# Side-chain changes in a minibinder against a DUF4242 domain-containing protein

The target was a DUF4242 domain-containing protein from an Alphaproteobacteria bacterium.

Target sequence: MHLTEKAITENFDLLFYLEGKNAAGEAIWCYVTVPPDEVEVFLEQSAQPGFRPAEFADIVASGTGEPTDQEKDRLEDELGLERGVL

Starting binder sequence: SPEEFIEIMEEVVEELAEEYGMPEKLVRVMEVIIRLFADNPERAIRFLELLFENFLRRRYRRRQ

Co-folded model of the target and the binder:
Amino acid sequence: MHLTEKAITENFDLLFYLEGKNAAGEAIWCYVTVPPDEVEVFLEQSAQPGFRPAEFADIVASGTGEPTDQEKDRLEDELGLERGVL
Amino acid sequence: SPEEFIEIMEEVVEELAEEYGMPEKLVRVMEVIIRLFADNPERAIRFLELLFENFLRRRYRRRQ
Repeated sequence: MHLTEKAITENFDLLFYLEGKNAAGEAIWCYVTVPPDEVEVFLEQSAQPGFRPAEFADIVASGTGEPTDQEKDRLEDELGLERGVL
Repeated sequence: SPEEFIEIMEEVVEELAEEYGMPEKLVRVMEVIIRLFADNPERAIRFLELLFENFLRRRYRRRQ
């Protein structure tokens, strides 16, 4: 599980990008938002074996392989981010 | 040291907040990041710069 900090939303939630593999060995990815008051717990839990992002964060986009430019553009619009941040 | 990094960077963020009129909620988020990433200053600074740039760009967009 690889975690990258990406942005802060208009509502001041922190946006993280997570990537890993499913049981079939396929690359999987998700973008999650975390409220500021919960980010410490989120980061602590993200370092643990068996970490499940949906238990600790709001998944706002996910998929297999890599996110497409279209998926990133849509997410930027939905979250009020500057174009090209993702 | 992490303690010195926290002390310096919280002061920097508070000065920037005053100068640029940053919302208190954004300042609190930045201070959380400073404390959580105090043992990795380069990562902390990159994240803070990203947040500050997002703030500035949102202000510019609203004025247009």

All structures and binding effects described here were predicted by computation, and none was measured.

1. For the Arg28Lys/Val29Ala/Phe47Lys variant, binding was expected to be far stronger than for the starting design, which could not be placed reliably on the target. In binder helix 3, Lys47 replaced an aromatic ring with a positive charge and formed a salt bridge with target Glu5. In helix 2, the small Ala29 rested against target Pro36, while Lys28 grazed Pro36 and Asp37. The three changes shared the credit, and the variant became the current lead.

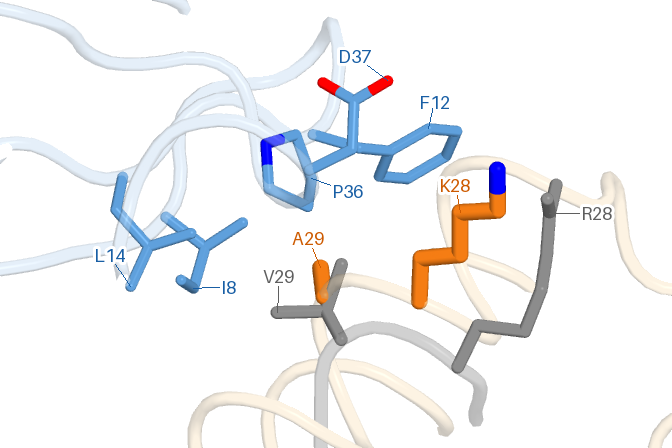
Val29Ala and Arg28Lys near target Pro36 and Asp37, with old side chains in gray, new ones in orange and target residues in blue. Here and below, any dashes link polar atoms that lie close in one sampled model; the text goes by what most predictions agree on, which may be fewer bonds.

2. In variant Lys28Leu/Leu36Tyr/Arg58Asn, predicted binding was greatly diminished, and no credible complex emerged. In the current lead, Arg58 of helix 3 lay against target Glu10 and hydrogen-bonded to its backbone, while Leu36 of helix 2 brushed target Leu14 and Leu43. Asparagine may have been too short or tyrosine too bulky, and the variant also gave up two positive charges facing an acidic target.

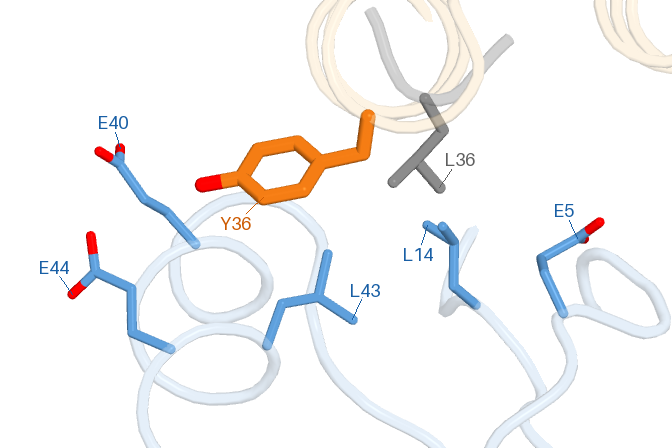
Leu36Tyr among target Glu5, Leu14 and Leu43.

3. Predicted affinity after Leu26Met/Phe37Leu/Lys47Tyr/Arg58His stood below that of the current lead. Tyr47 traded the salt bridge for hydrogen bonds to the backbone of target Lys6 and Ala7 and packing against Ala7 and Ile8, while binder Arg43 took over pairing with Glu5. Met26 still met target Phe12, but Leu37 scarcely reached Glu5 and His58 let go of Glu10. The losses apparently outweighed the new contacts.

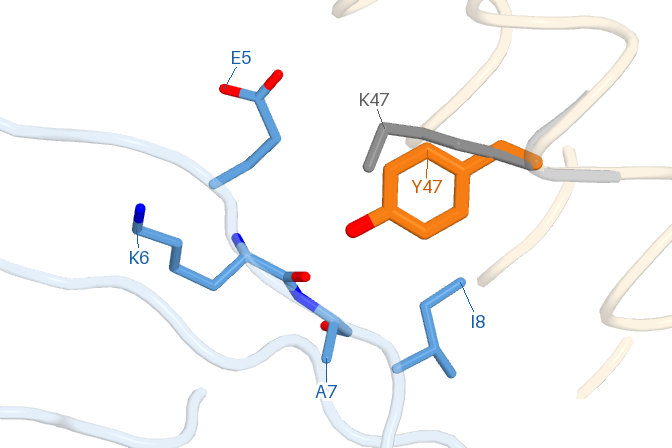
Lys47Tyr beside target Glu5, Lys6, Ala7 and Ile8.

4. For the Lys25Tyr/Leu50Gly/Leu51Val variant, binding was expected to be far weaker than the current lead's, with no dependable binding mode. Lys25 in helix 2 had formed a salt bridge with target Asp13, hydrogen-bonded to the Asn11 backbone and lain along Phe12 and Pro36. Tyrosine could not supply that charge. In helix 3, valine shortened a side chain that had met target Ile8, and glycine may have loosened the helix itself.

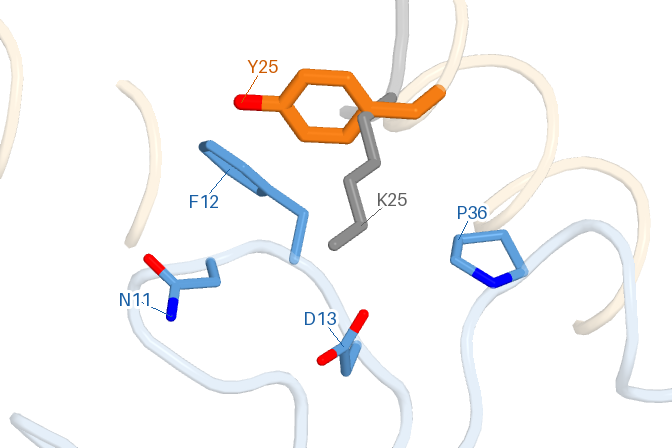
Lys25Tyr beside target Asn11, Phe12, Asp13 and Pro36.

5. In variant Ile33Arg, modelled binding was sharply diminished, and the binder no longer had a well-defined position. Ile33 in helix 2 had packed against target Ile8. Because this change came alone, it suggested that the nonpolar contact there could not accommodate a long, charged side chain, which is costly to remove from water.

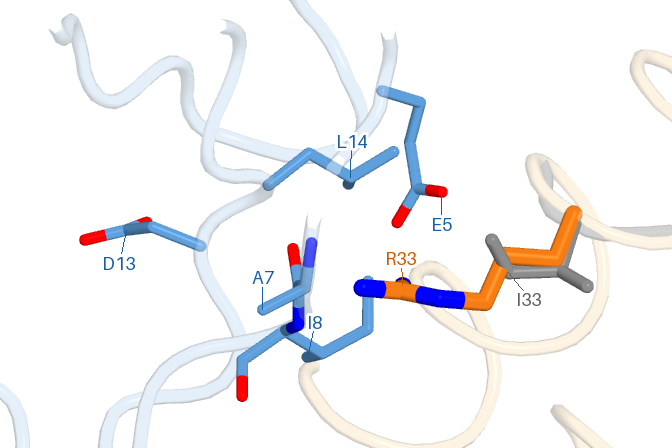
Ile33Arg, laid onto the earlier design's pose, near target Glu5, Ile8 and Leu14.

6. Computed affinity after Leu26Tyr/Leu51Phe/Arg58Ala stood far below that of the current lead, again without a convincing complex. The two binder leucines had met target Phe12 and Ile8, respectively, and aromatic rings may have crowded those sites. Alanine also lacked the means to replace the hydrogen bond from Arg58 to the backbone of target Glu10.

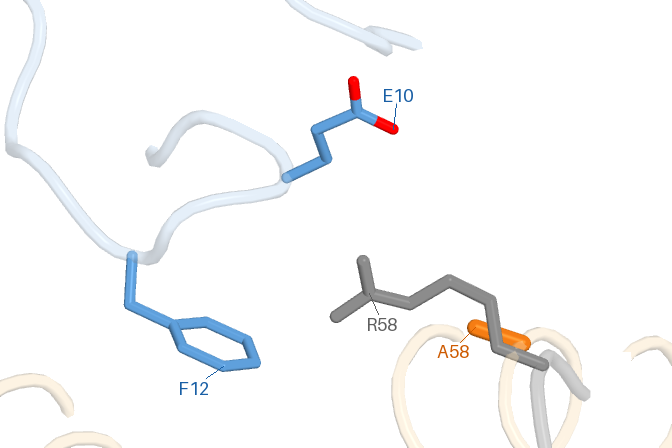
Arg58Ala, laid onto the earlier design's pose, with target Glu10 and Phe12.

7. For the Lys28Glu/Ile33Phe/Leu50Ala/Leu51Phe variant, binding was expected to be weaker than the current lead's. Both phenylalanines packed against target Ile8, with Phe33 also reaching Ala7, and Ala50 kept the old leucine's glancing contact with target Glu82. However, Glu28 brought a negative charge against target Asp37, and binder Lys47 lost its salt bridge to Glu5. Poorer charge pairing was therefore a plausible cause.

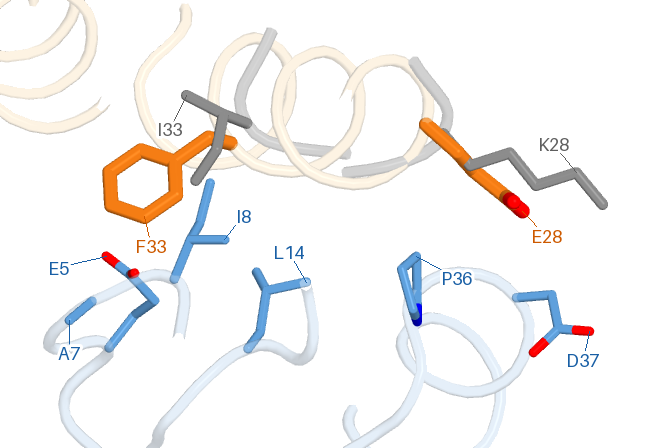
Ile33Phe and Lys28Glu with target Ala7, Ile8, Pro36 and Asp37.

8. In variant Lys25Asp/Lys28Gln/Val32Ile/Lys47Ala, predicted binding was severely diminished, and no reliable arrangement was found. Three binder lysines disappeared, including the partners of target Asp13 and Glu5, and Asp25 introduced a charge likely to repel Asp13. Val32 in helix 2 had nestled among target Leu14, Pro36 and Val39, but the effect of enlarging it could not be separated from the rest.

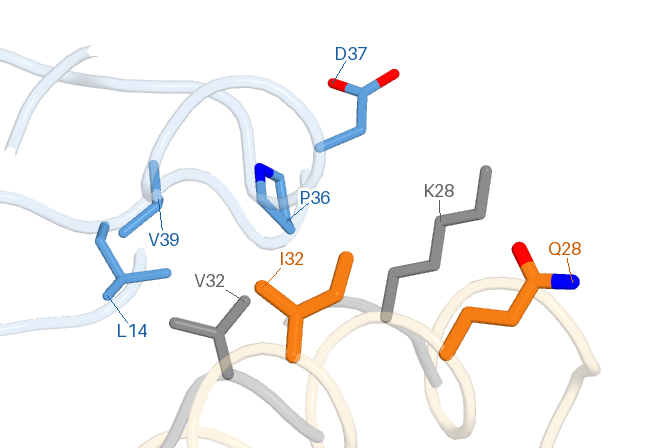
Val32Ile and Lys28Gln near target Leu14, Pro36, Asp37 and Val39.

9. Predicted affinity after Leu26Phe stood about level with that of the current lead. This helix 2 position packed against target Phe12 before and after, so pairing aromatic rings offered no evident advantage. Binder Arg58 moved its hydrogen bond from the backbone of target Glu10 to that of Gly80. The change was not kept.

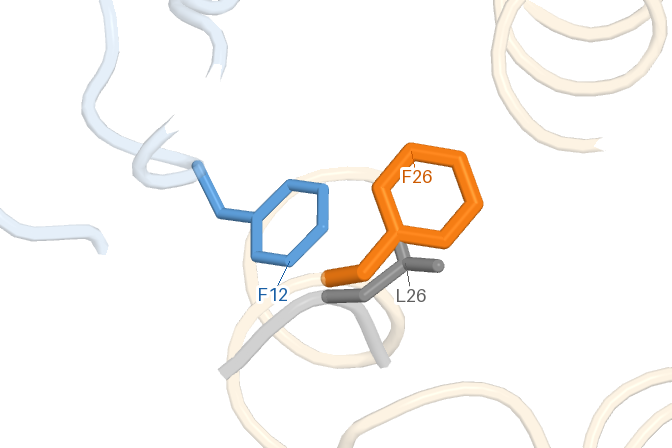
Leu26Phe beside target Phe12.

10. For the Phe37Tyr variant, binding was expected to be stronger than the current lead's. The ring, in helix 2, already lay against target Glu5. Tyrosine preserved that packing and added a hydrogen bond to the same residue, and binder Leu36 also settled against it. A hydroxyl donor well placed beside a carboxylate probably explained the gain, and this variant became the current lead.

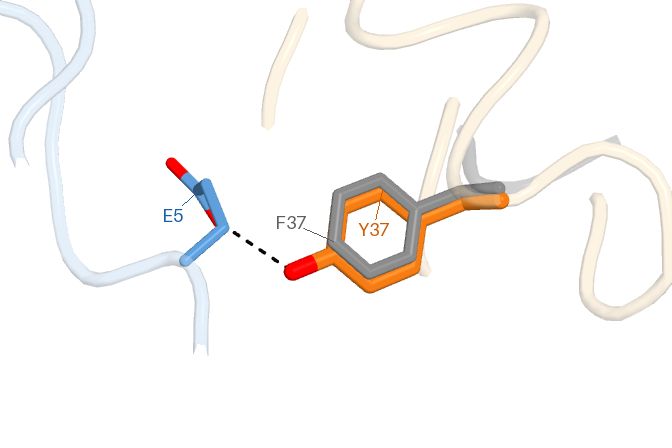
Phe37Tyr beside target Glu5.

11. In variant Leu26Val/Ala29Leu/Lys47Asp, computed binding was greatly diminished. Val26 stayed on target Phe12, and Leu29 extended beyond Pro36 to Ile8, Phe12 and Leu14. Asp47, however, replaced the salt bridge with a like charge close to target Glu5. Repulsion seemed the likeliest cause, even though binder Arg43 paired with Glu5, but crowding by Leu29 could not be excluded.

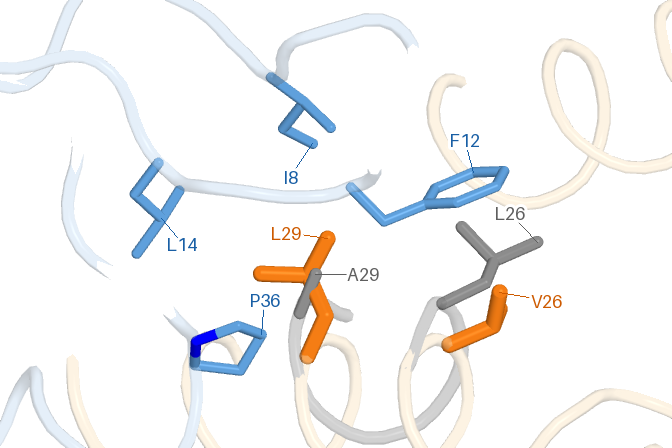
Ala29Leu and Leu26Val with target Ile8, Phe12, Leu14 and Pro36.

12. Modelled affinity after Leu26Val/Lys28Glu/Tyr37Asn stood far below that of the current lead. Val26 again met target Phe12, but the short Asn37 lost tyrosine's hydrogen bond to target Glu5 and most of its packing. Where Lys28 had rested on target Pro36, Glu28 set an acid close to Asp37. Both effects probably contributed.

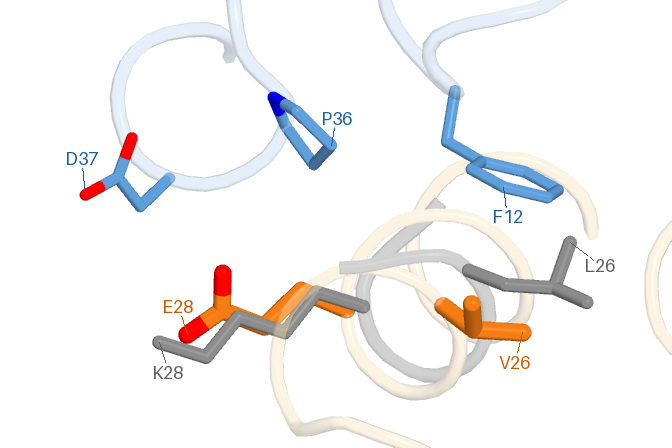
Lys28Glu and Leu26Val with target Phe12, Pro36 and Asp37.

13. For the Leu26Ala/Ile33Leu/Asn54Ile/Arg58Lys variant, binding was expected to be stronger than the current lead's. Asn54 in helix 3 had only skimmed target Glu82, whereas Ile54 packed against Ile8 and Phe12. Binder Leu51, Phe55 and Lys58 also closed onto Phe12, and Lys58 hydrogen-bonded to the backbone of target Glu10. Ala26 and Leu33 maintained the contacts with Phe12 and Ile8, respectively. Fuller burial of this nonpolar patch was a reasonable explanation, although no single change was isolated. All four were carried into the current lead.

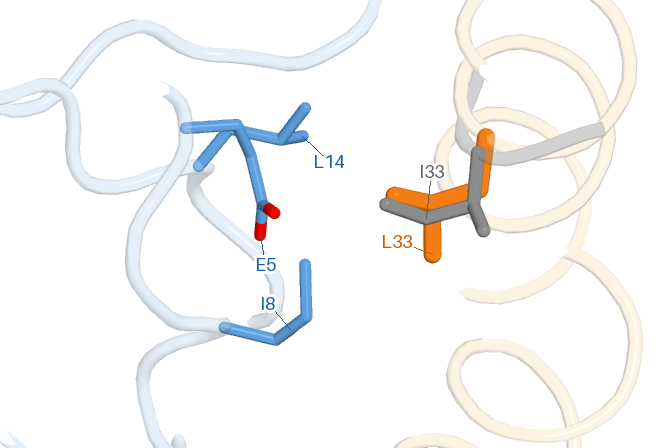
Ile33Leu among target Glu5, Ile8 and Leu14.

14. In variant Asn40Asp, predicted binding was essentially preserved. This binder loop position made no lasting contact with the target in either form, which probably explained why an added negative charge was tolerated. The current lead retained Asn40.

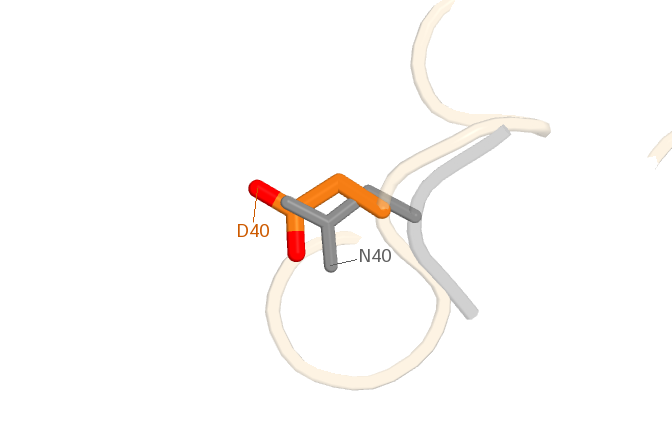
Asn40Asp, with no target residue near enough to be drawn.

15. Computed affinity after Pro23Leu/Val32Phe/Lys47Asn/Leu51Ile stood far below that of the current lead, and the binder shifted on the target. Phe32 kept target Pro36 but lost Leu14 and Val39, suggesting that the ring was too large for valine's niche. Asn47 left target Glu5 for Pro36, and binder Leu36 and Tyr37 lost their packing against Glu5 too. Ile51 still met target Ile8 and Phe12, while loop residue 23 gave up only a faint contact with Phe12.

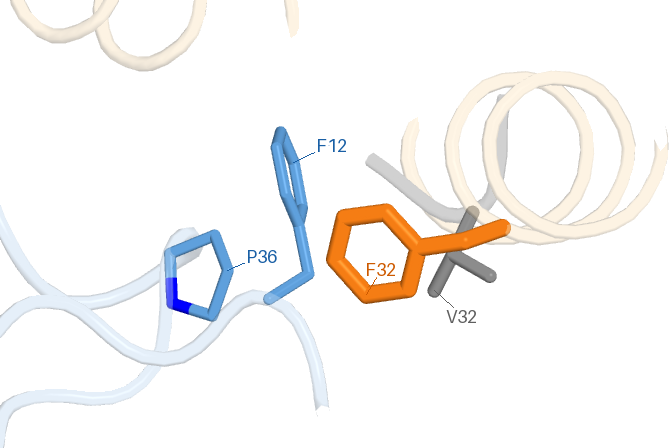
Val32Phe near target Phe12 and Pro36, with the old binder laid onto the new pose.

16. For the Tyr37Asp/Leu51Phe/Phe55Val/Arg57Ala variant, binding was expected to be far weaker than the current lead's. Binder Asp37 confronted target Glu5 with a like charge in place of a hydrogen bond. Phe51 still covered target Ile8 and Phe12, but binder Ile54 lost both and Val55 hardly reached Phe12. Position 57 had no stable target contact either way. Repulsion and thinner packing were the probable causes.

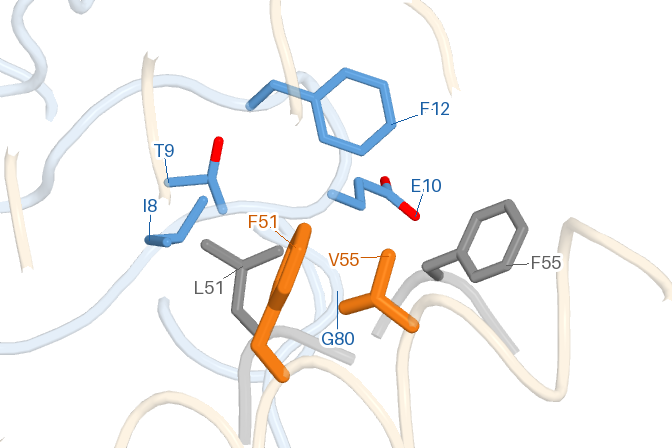
Leu51Phe and Phe55Val near target Ile8 and Phe12, with the old binder laid onto the new pose.

The best design overall was variant 13, which combined the changes of variants 1, 10 and 13 and was predicted to bind far more strongly than the start, through a confidently modelled interface.

Final binder sequence: SPEEFIEIMEEVVEELAEEYGMPEKAVKAMEVLIRLYADNPERAIRKLELLFEIFLRKRYRRRQ

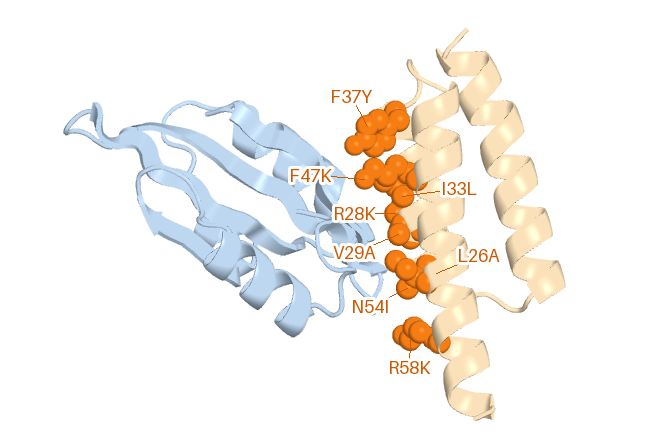
The final complex, with the target in pale blue, the binder in pale orange and side chains that differ from the start as orange spheres.

Against this target, the predictions favored a nonpolar center bordered by positive charges and hydrogen-bond donors, presented by binder helices 2 and 3. At the center, binder Ala26, Leu33, Leu51, Ile54 and Phe55 together covered target Ile8 and Phe12. The compact Ala29 and Val32 fitted against target Pro36, with the valine also reaching Leu14 and Val39. At the border, binder Lys25, Lys47 and Arg61 paired with target Asp13, Glu5 and Glu10, respectively. Binder Tyr37 donated a hydrogen bond to Glu5, Lys58 held the Glu10 backbone, and Lys28 lay beside target Asp37.

The predictions disfavored arginine at binder position 33. On the less direct evidence of combined changes, they also argued against acids at positions 25, 28, 37 and 47, bulky side chains at 29 and 32, and short ones at 37, 55 and 58. Extra packing did not rescue variants that put a negative charge beside one of the target's acids.